Side-chain changes in a minibinder against a Niemann-Pick type C2-like protein

The site on this Niemann-Pick disease type-C2 like protein, from Obtectomera, posed a problem of mixed chemistry. Its strands and loops presented greasy side chains, backbone hydrogen-bonding groups and charges of both signs, all to be met by one face of a 90-residue helical binder. All structures were computed, and each effect came from comparing predicted interfaces rather than from measurement.

Target sequence: MALYSSLLFAAFLGCGLAEFNVVTTRLCREVDASACTVNEVRIDPCVNSRLCHLKKGKNAKVSFDFTPQFSTTKLKTGLFGLKNGAEIPFDALYNADACTLTSCPTEAGKTQTLDFSLHIGKKLPTGNFEFKWKLWNEDNESQMCCYRTNVRLV

Starting binder: GSAEERFEARVEAMIFFIRLHARKQRRDPTDSELKEIVDLHAAQMFQLLPEEEVRRIKEEALRLMRERFGEIEGDGSGDSGRRVRLAAPD

Predicted complex (target, then binder):
């Protein structure tokens, strides 16, 4: 009876212990979901999990867990901002070696974490963006992890 | 060297994504539209590069896109009526 007391439910709902900085994501349409699972994405700072407010001129710490269903020593990564209908890469993460940011080789079915500190340039427009993050096997680009998240640059 | 290789790689990356966008929009941009598209892409892609380097990249990308993909004479006369053939299928 007491296992689900109103105090316990209030702690789950009103306490910041659950899911710190975990953000809402969507799968990319261009990937085969069976190739990779993106288990959890965390962004710091982020108060609104559905629309992180990121300050221009500051860094945002991004950390995400993924479970590839492929093995590779040649994992690549790219970050793209979608604005005005255009998918535009960030130079710092364009065809970049993900093995500097996460464990390599990947092992099919084994969850691992990628960490990156993303600088938000002062010259970017204020407003809403969709960020798309890709990880792929350089030797077979259909083997890809991909997620999208909404942010607001302030 | 590697500096020249990085410069060329950045130019090619910008051209690739600009062309991808033009193909998704099914629209060949005018010269003035293309300059605006180049400015938008460079501002996001090259946030941490010196302004002189970014200027060089934008100028070379514009030159190469006109050279590789050619121009289409529109209804207008002169250079202001031209479009760059970016949206054509492969």
């Amino acid at each position: 009876m007491a296992l689900y007391s109103s105090l316990l439910f209030a702690a789950f709902l009103g306490c910041g212990l659950a899911e710190f900085n975990v953000v809402t994501t969507r799968l990319c349409r261009e990937v085969d979901a069976s190739a990779c699972t993106v288990n959890e994405v965390r962004i710091d700072p982020c108060v609104n999990s559905r629309l992180c407010h990121l300050k221009k001129g500051k860094n945002a710490k991004v950390s995400f867990d993924f479970t590839p269903q492929f093995s590779t020593t040649k994992l690549k990564t790219g970050l793209f901002g979608l604005k005005n209908g255009a998918e535009i890469p960030f130079d710092a993460l364009y065809n970049a070696d993900a093995c500097t940011l996460t464990s390599c080789p990947t092992e099919a079915g084994k969850t691992q974490t990628l960490d990156f500190s993303l600088h938000i340039g002062k010259k970017l427009p204020t407003g809403n963006f969709e960020f798309k993050w890709k990880l792929w096997n350089e030797d077979n680009e259909s083997q890809m992890c991909c997620y999208r998240t909404n942010v607001r640059l302030v | 060297g590697s500096a020249e290789e990085r410069f060329e790689a950045r130019v090619e990356a910008m051209i690739f994504f600009i062309r991808l966008h033009a193909r998704k929009q099914r629209r060949d941009p005018t010269d003035s539209e293309l300059k605006e598209i180049v400015d938008l892409h460079a501002a996001q892609m090259f946030q941490l590069l010196p302004e002189e380097e970014v200027r060089r990249i934008k100028e070379e990308a514009l030159r190469l896109m006109r050279e590789r993909f050619g121009e289409i004479e529109g209804d207008g006369s002169g250079d202001s009526g031209r479009r760059v053939r970016l949206a054509a299928p492969d």

The binder used two helices, a loop and part of a third helix; below, its residues carry numbers up to 51, and the target's run from 80 upward. Each candidate was built on and compared with the template, meaning the best design so far.

1. Ala13→Arg replaced a small residue on the binder's first helix that rested against the target's Tyr94. The candidate was a far better predicted binder and became the template. Arginine kept the tyrosine contact and added a salt bridge to the target's Asp91, so both its charge and its longer aliphatic stem may have helped.

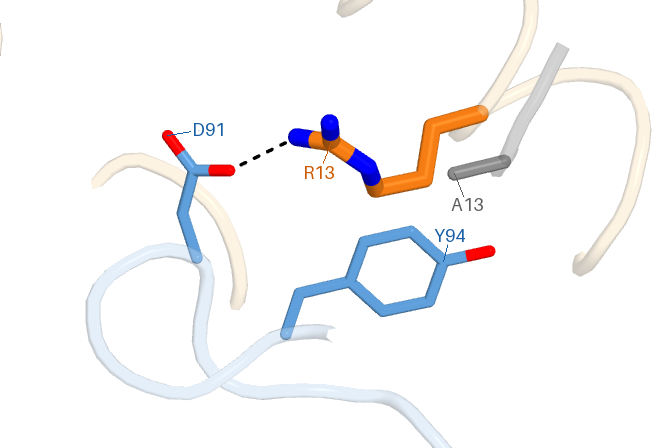
Ala13→Arg beside Asp91 and Tyr94, with the old side chain gray, the new one orange and target residues blue. These views use one predicted model apiece and draw its polar contacts as dashes; the text counts only contacts that most of the models share.

2. Met45→Leu altered a second-helix residue that lay against the target's Ile88 and Pro89 and shared a backbone hydrogen bond with Asp91. The calculation disfavored it. Leucine retained the nonpolar contacts, but the hydrogen bond disappeared and the binder's Phe17 left the target's Phe80. A branched side chain probably seated less well here.

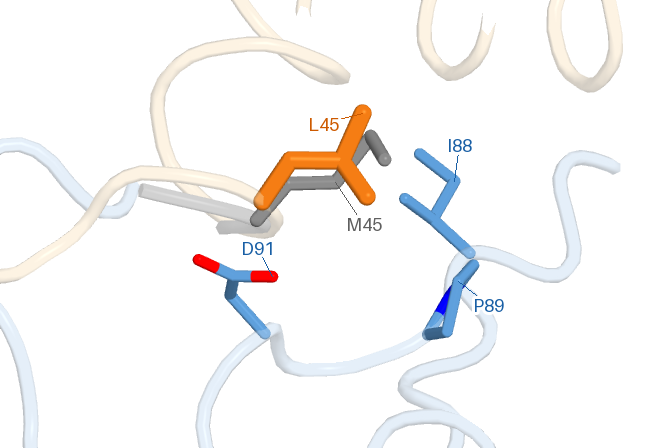
Met45→Leu with the target's Ile88, Pro89 and Asp91.

3. Met45→Arg put a charge where methionine met the target's Ile88 and Pro89. This was predicted to destabilize the complex severely. No reliable binding arrangement emerged, although burying a charge against nonpolar residues was a plausible cost.

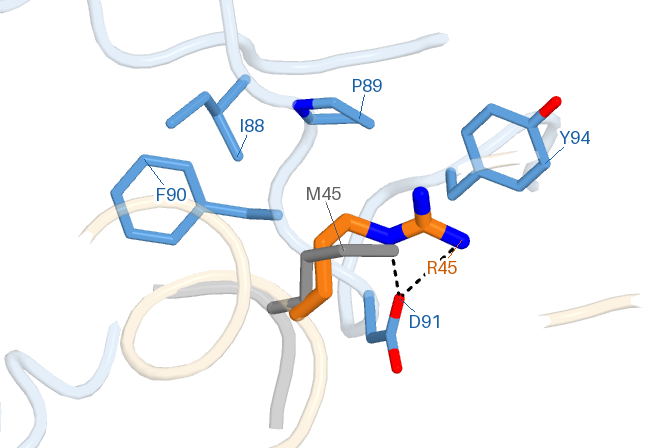
Met45→Arg near target residues Ile88, Pro89, Phe90 and Asp91.

4. Gln44→His exchanged a second-helix residue that hydrogen-bonded to the target backbone at Gly81 and Ile88 and also touched Phe90 and Leu124. The calculation was essentially indifferent, and the template stayed. Histidine gave up both bonds and sat among Ile88, Phe90, Leu124 and Phe129, suggesting that packing could substitute for them.

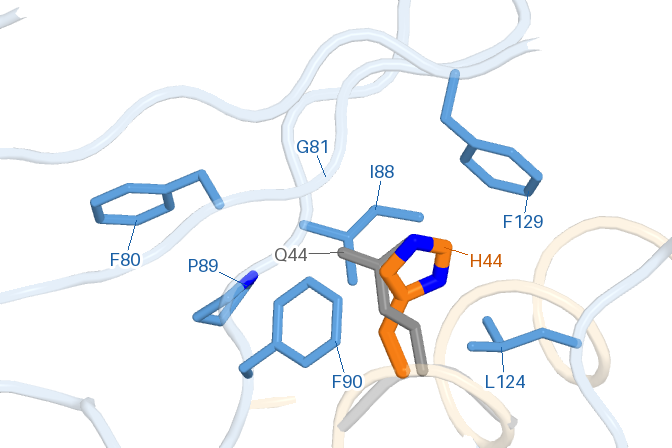
Gln44→His among the target's Gly81, Ile88, Phe90, Leu124 and Phe129.

5. Ala43→Leu enlarged a second-helix side chain lying against the target's Lys123 and Leu124. The result was a poorer predicted binder. Leucine touched only Lys123, perhaps because the space beside Leu124 admitted little more than a methyl group.

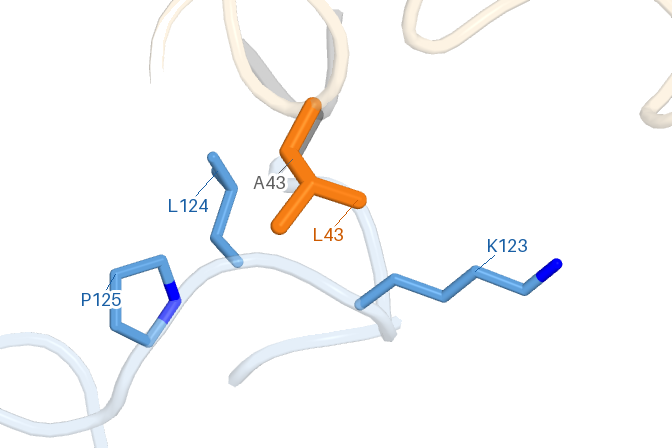
Ala43→Leu beside the target's Lys123, Leu124 and Pro125.

6. Arg13→Gln substituted a neutral amide for the side chain spanning the target's Asp91 and Tyr94. It was strongly disfavored by the calculation. The Tyr94 contact survived, but the salt bridge went, and the binder's Leu40 lost the target's Lys83. Glutamine seemingly offered neither a charge for the aspartate nor a good hydrophobic surface for the ring.

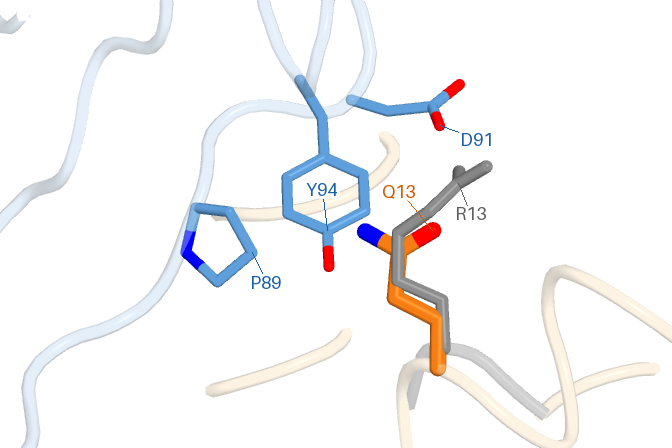
Arg13→Gln with target residues Pro89, Asp91 and Tyr94.

7. Phe17→Ile and Met45→Ile came together. The first-helix phenylalanine had touched the target's Phe80, Pro89 and Tyr94, and the methionine Ile88, Pro89 and Asp91. This candidate was a much poorer predicted binder and could not be placed with confidence. Two β-branched residues may have fitted badly around Pro89, but their effects could not be separated.

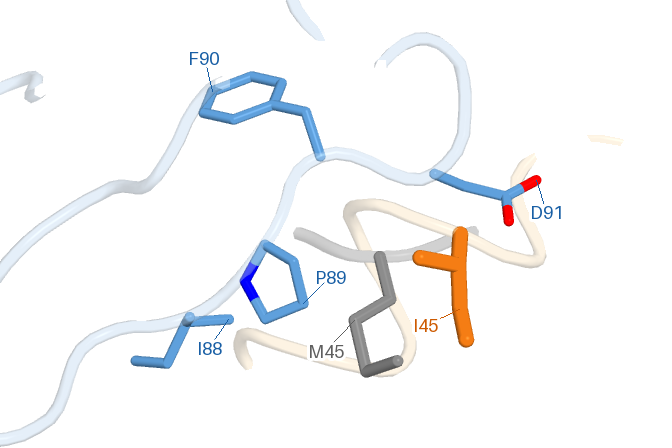
Met45→Ile beside the target's Ile88, Pro89, Phe90 and Asp91.

8. Arg10→Gly and Phe17→Leu changed the first helix at its salt bridge to the target's Asp91 and at its ring against Phe80, Pro89 and Tyr94. The pair was predicted to destabilize the complex greatly. Glycine made no consistent contact, and leucine reached only Pro89. Either loss could have mattered, as could glycine's tendency to loosen a helix.

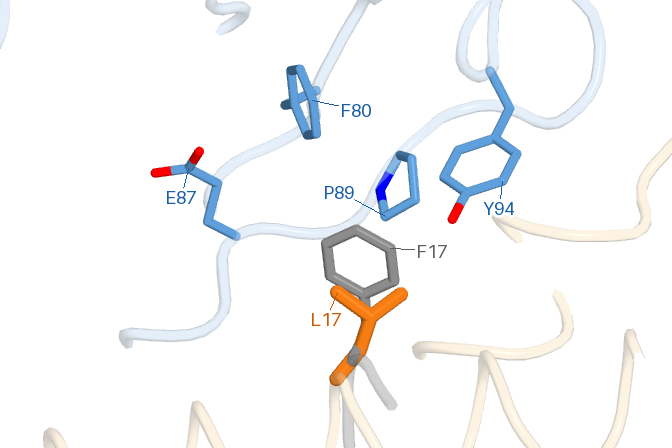
Phe17→Leu with the target's Phe80, Glu87, Pro89 and Tyr94.

9. Phe46→Lys replaced a ring in the binder's loop that leaned on the target's Asp91. The calculation heavily disfavored the change and gave no dependable pose. A charge pair had been conceivable, but the ring may have been needed to shape the loop; no contacts were available to settle this.

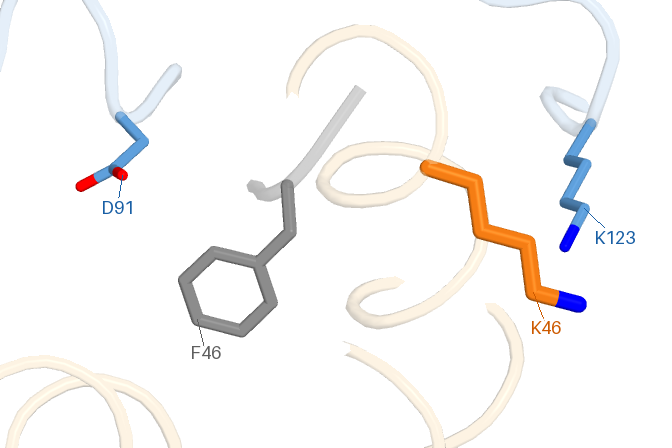
Phe46→Lys, laid onto the template's pose, with the target's Asp91 and Lys123.

10. Arg13→Glu and Phe17→Ile reversed the charge beside the target's Asp91 and Tyr94 and exchanged the ring touching Phe80, Pro89 and Tyr94. A far poorer predicted binder resulted. Glutamate hydrogen-bonded to Tyr94 but made no salt bridge, isoleucine kept only Pro89, and the binder's Leu40 and Gln44 rearranged their contacts. The new bonds apparently could not offset the combined losses.

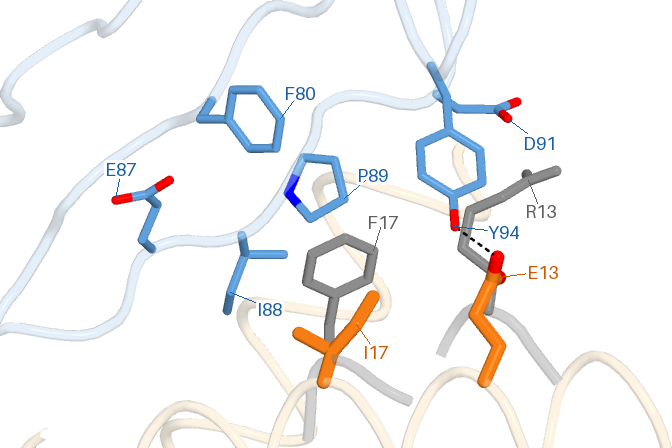
Arg13→Glu and Phe17→Ile near the target's Phe80, Pro89, Asp91 and Tyr94.

11. Arg13→Val and Glu51→Asp shortened two side chains: the arginine contacting the target's Asp91 and Tyr94, and a third-helix glutamate paired with Lys123. Together they were predicted to stabilize the complex, and both entered the template. Valine touched only Tyr94, aspartate preserved the Lys123 bridge, and the binder's Arg10 now packed against Asp91 as well as pairing with it. Compact hydrophobic cover for Tyr94 may have sufficed with Arg10 serving Asp91, but neither change was tested alone.

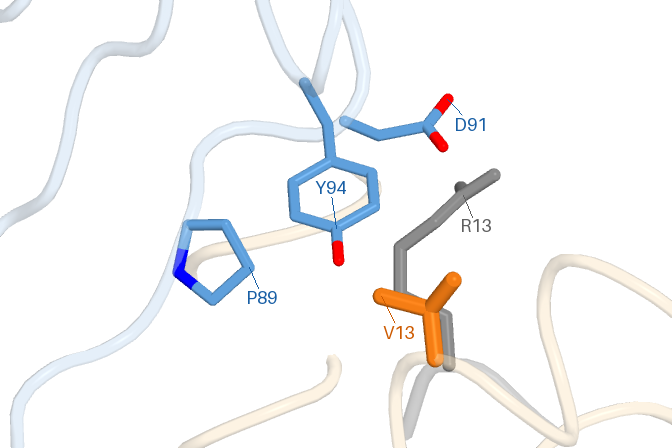
Arg13→Val beside the target's Pro89, Asp91 and Tyr94.

12. Arg10→Gln neutralized the binder residue that was salt-bridged to the target's Asp91. The calculation disfavored this by a wide margin. Glutamine found no lasting partner, which suggested that both the reach and the charge of arginine counted.

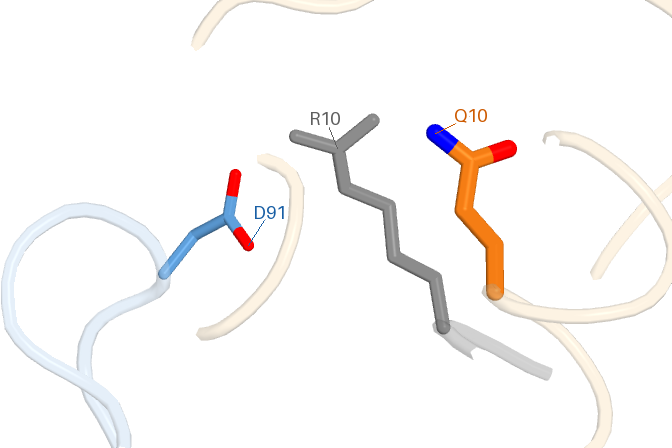
Arg10→Gln with the target's Asp91.

13. Phe17→Ile was combined with Leu40→Arg. The ring had met the target's Phe80, Pro89 and Tyr94, and the second-helix leucine Ile88 and Pro125. The candidate was a much poorer predicted binder, with no trustworthy placement. Lost aromatic packing or a charge on a nonpolar patch could have been responsible, so the effect of Arg40 itself remained unknown.

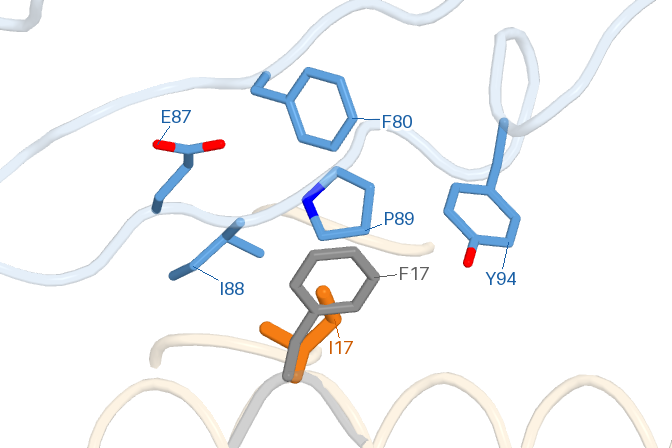
Phe17→Ile, laid onto the template's pose, near the target's Phe80, Pro89 and Tyr94.

14. Phe17→Glu placed a carboxylate where the ring lay among the target's Phe80, Pro89 and Tyr94. Marked destabilization of the complex was predicted. Only the Pro89 contact remained, and the binder's His21 lost its hydrogen bond to the target's Gly85 backbone. Like leucine and isoleucine, glutamate seemed unable to span the two aromatic partners.

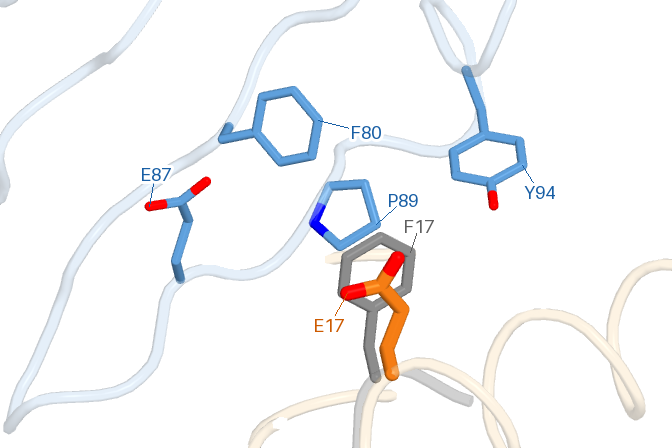
Phe17→Glu among target residues Phe80, Glu87, Pro89 and Tyr94.

15. Arg10→Glu swapped the base paired with the target's Asp91 for an acid. It was sharply disfavored by the calculation. Two carboxylates now stood close together, probably adding repulsion to the loss of the salt bridge.

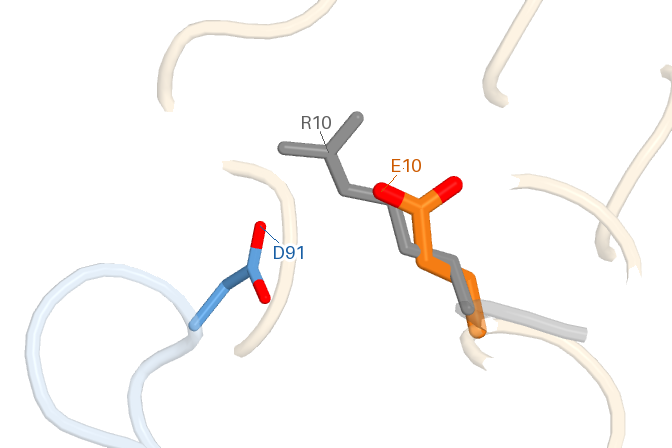
Arg10→Glu beside the target's Asp91.

16. Met45→Thr introduced a short polar residue where methionine engaged the target's Ile88, Pro89 and Asp91 backbone. This made a far poorer predicted binder. The pose moved, with threonine hydrogen-bonding to the Pro89 backbone and touching Asp91 in place of the original interactions. Along with the other substitutions here, this pointed to a need for a flexible, unbranched hydrophobic chain.

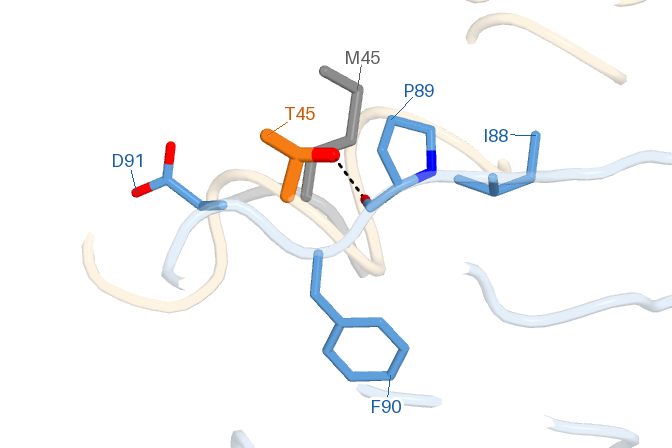
Met45→Thr with the target's Ile88, Pro89, Phe90 and Asp91.

17. Gln44→Val replaced the amide that bonded to the target backbone at Gly81 and Ile88 and lay beside Phe90 and Leu124. The calculation favored it, and it joined the template. Valine nestled among Ile88, Phe90, Leu124 and Phe129, while the binder's Leu40 and Gln47 gained contacts with Lys83 and Leu124, respectively. Histidine had reached the same four residues without benefit, so valine's compact, wholly nonpolar shape probably made the difference.

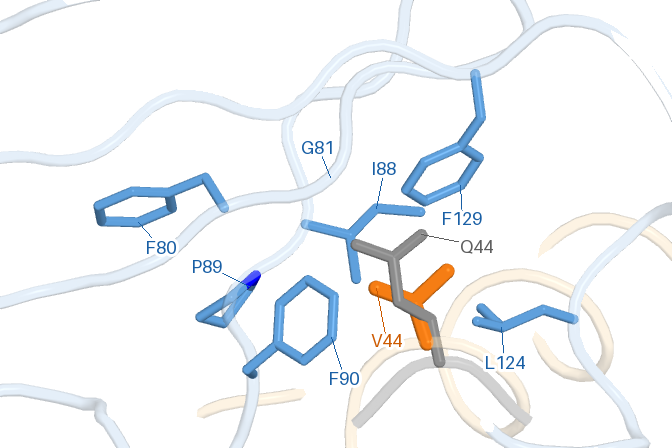
Gln44→Val among the target's Gly81, Ile88, Phe90, Leu124 and Phe129.

The best design overall was candidate 17, which differed from the start by Ala13→Val, Gln44→Val and Glu51→Asp. It was a far better predicted binder than the start, with a confidently modelled interface.

Final binder: GSAEERFEARVEVMIFFIRLHARKQRRDPTDSELKEIVDLHAAVMFQLLPDEEVRRIKEEALRLMRERFGEIEGDGSGDSGRRVRLAAPD

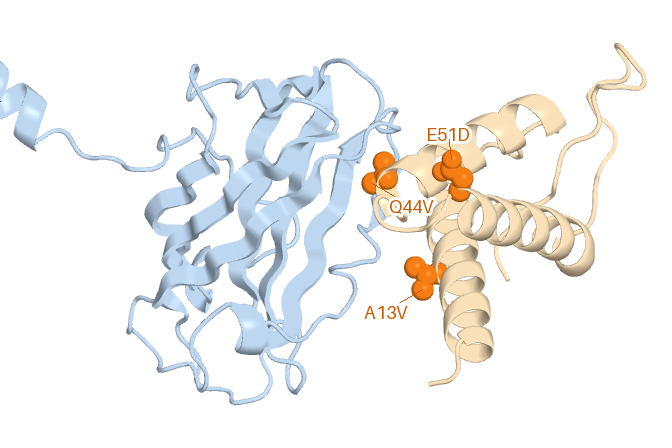
The final complex, with the target pale blue, the binder pale orange and side chains that differ from the start as orange spheres.

The predictions favored a hydrophobic center with complementary charges around it. On the binder, that meant an aromatic ring at 17 spanning the target's Phe80, Pro89 and Tyr94, methionine at 45 against Ile88 and Pro89, and a compact nonpolar residue at 44 beside Phe90, Leu124 and Phe129. Alanine was preferred at 43 and phenylalanine at 46, each against a single alternative. The target's Asp91 called for arginine at binder position 10. Position 13 did well with arginine, and better with valine when accompanied by aspartate at 51, facing the target's Lys123. The calculations argued against removing or reversing the charge at 10, glutamine at 13, giving up the rings at 17 or 46, extra bulk at 43, and branched or polar residues at 45.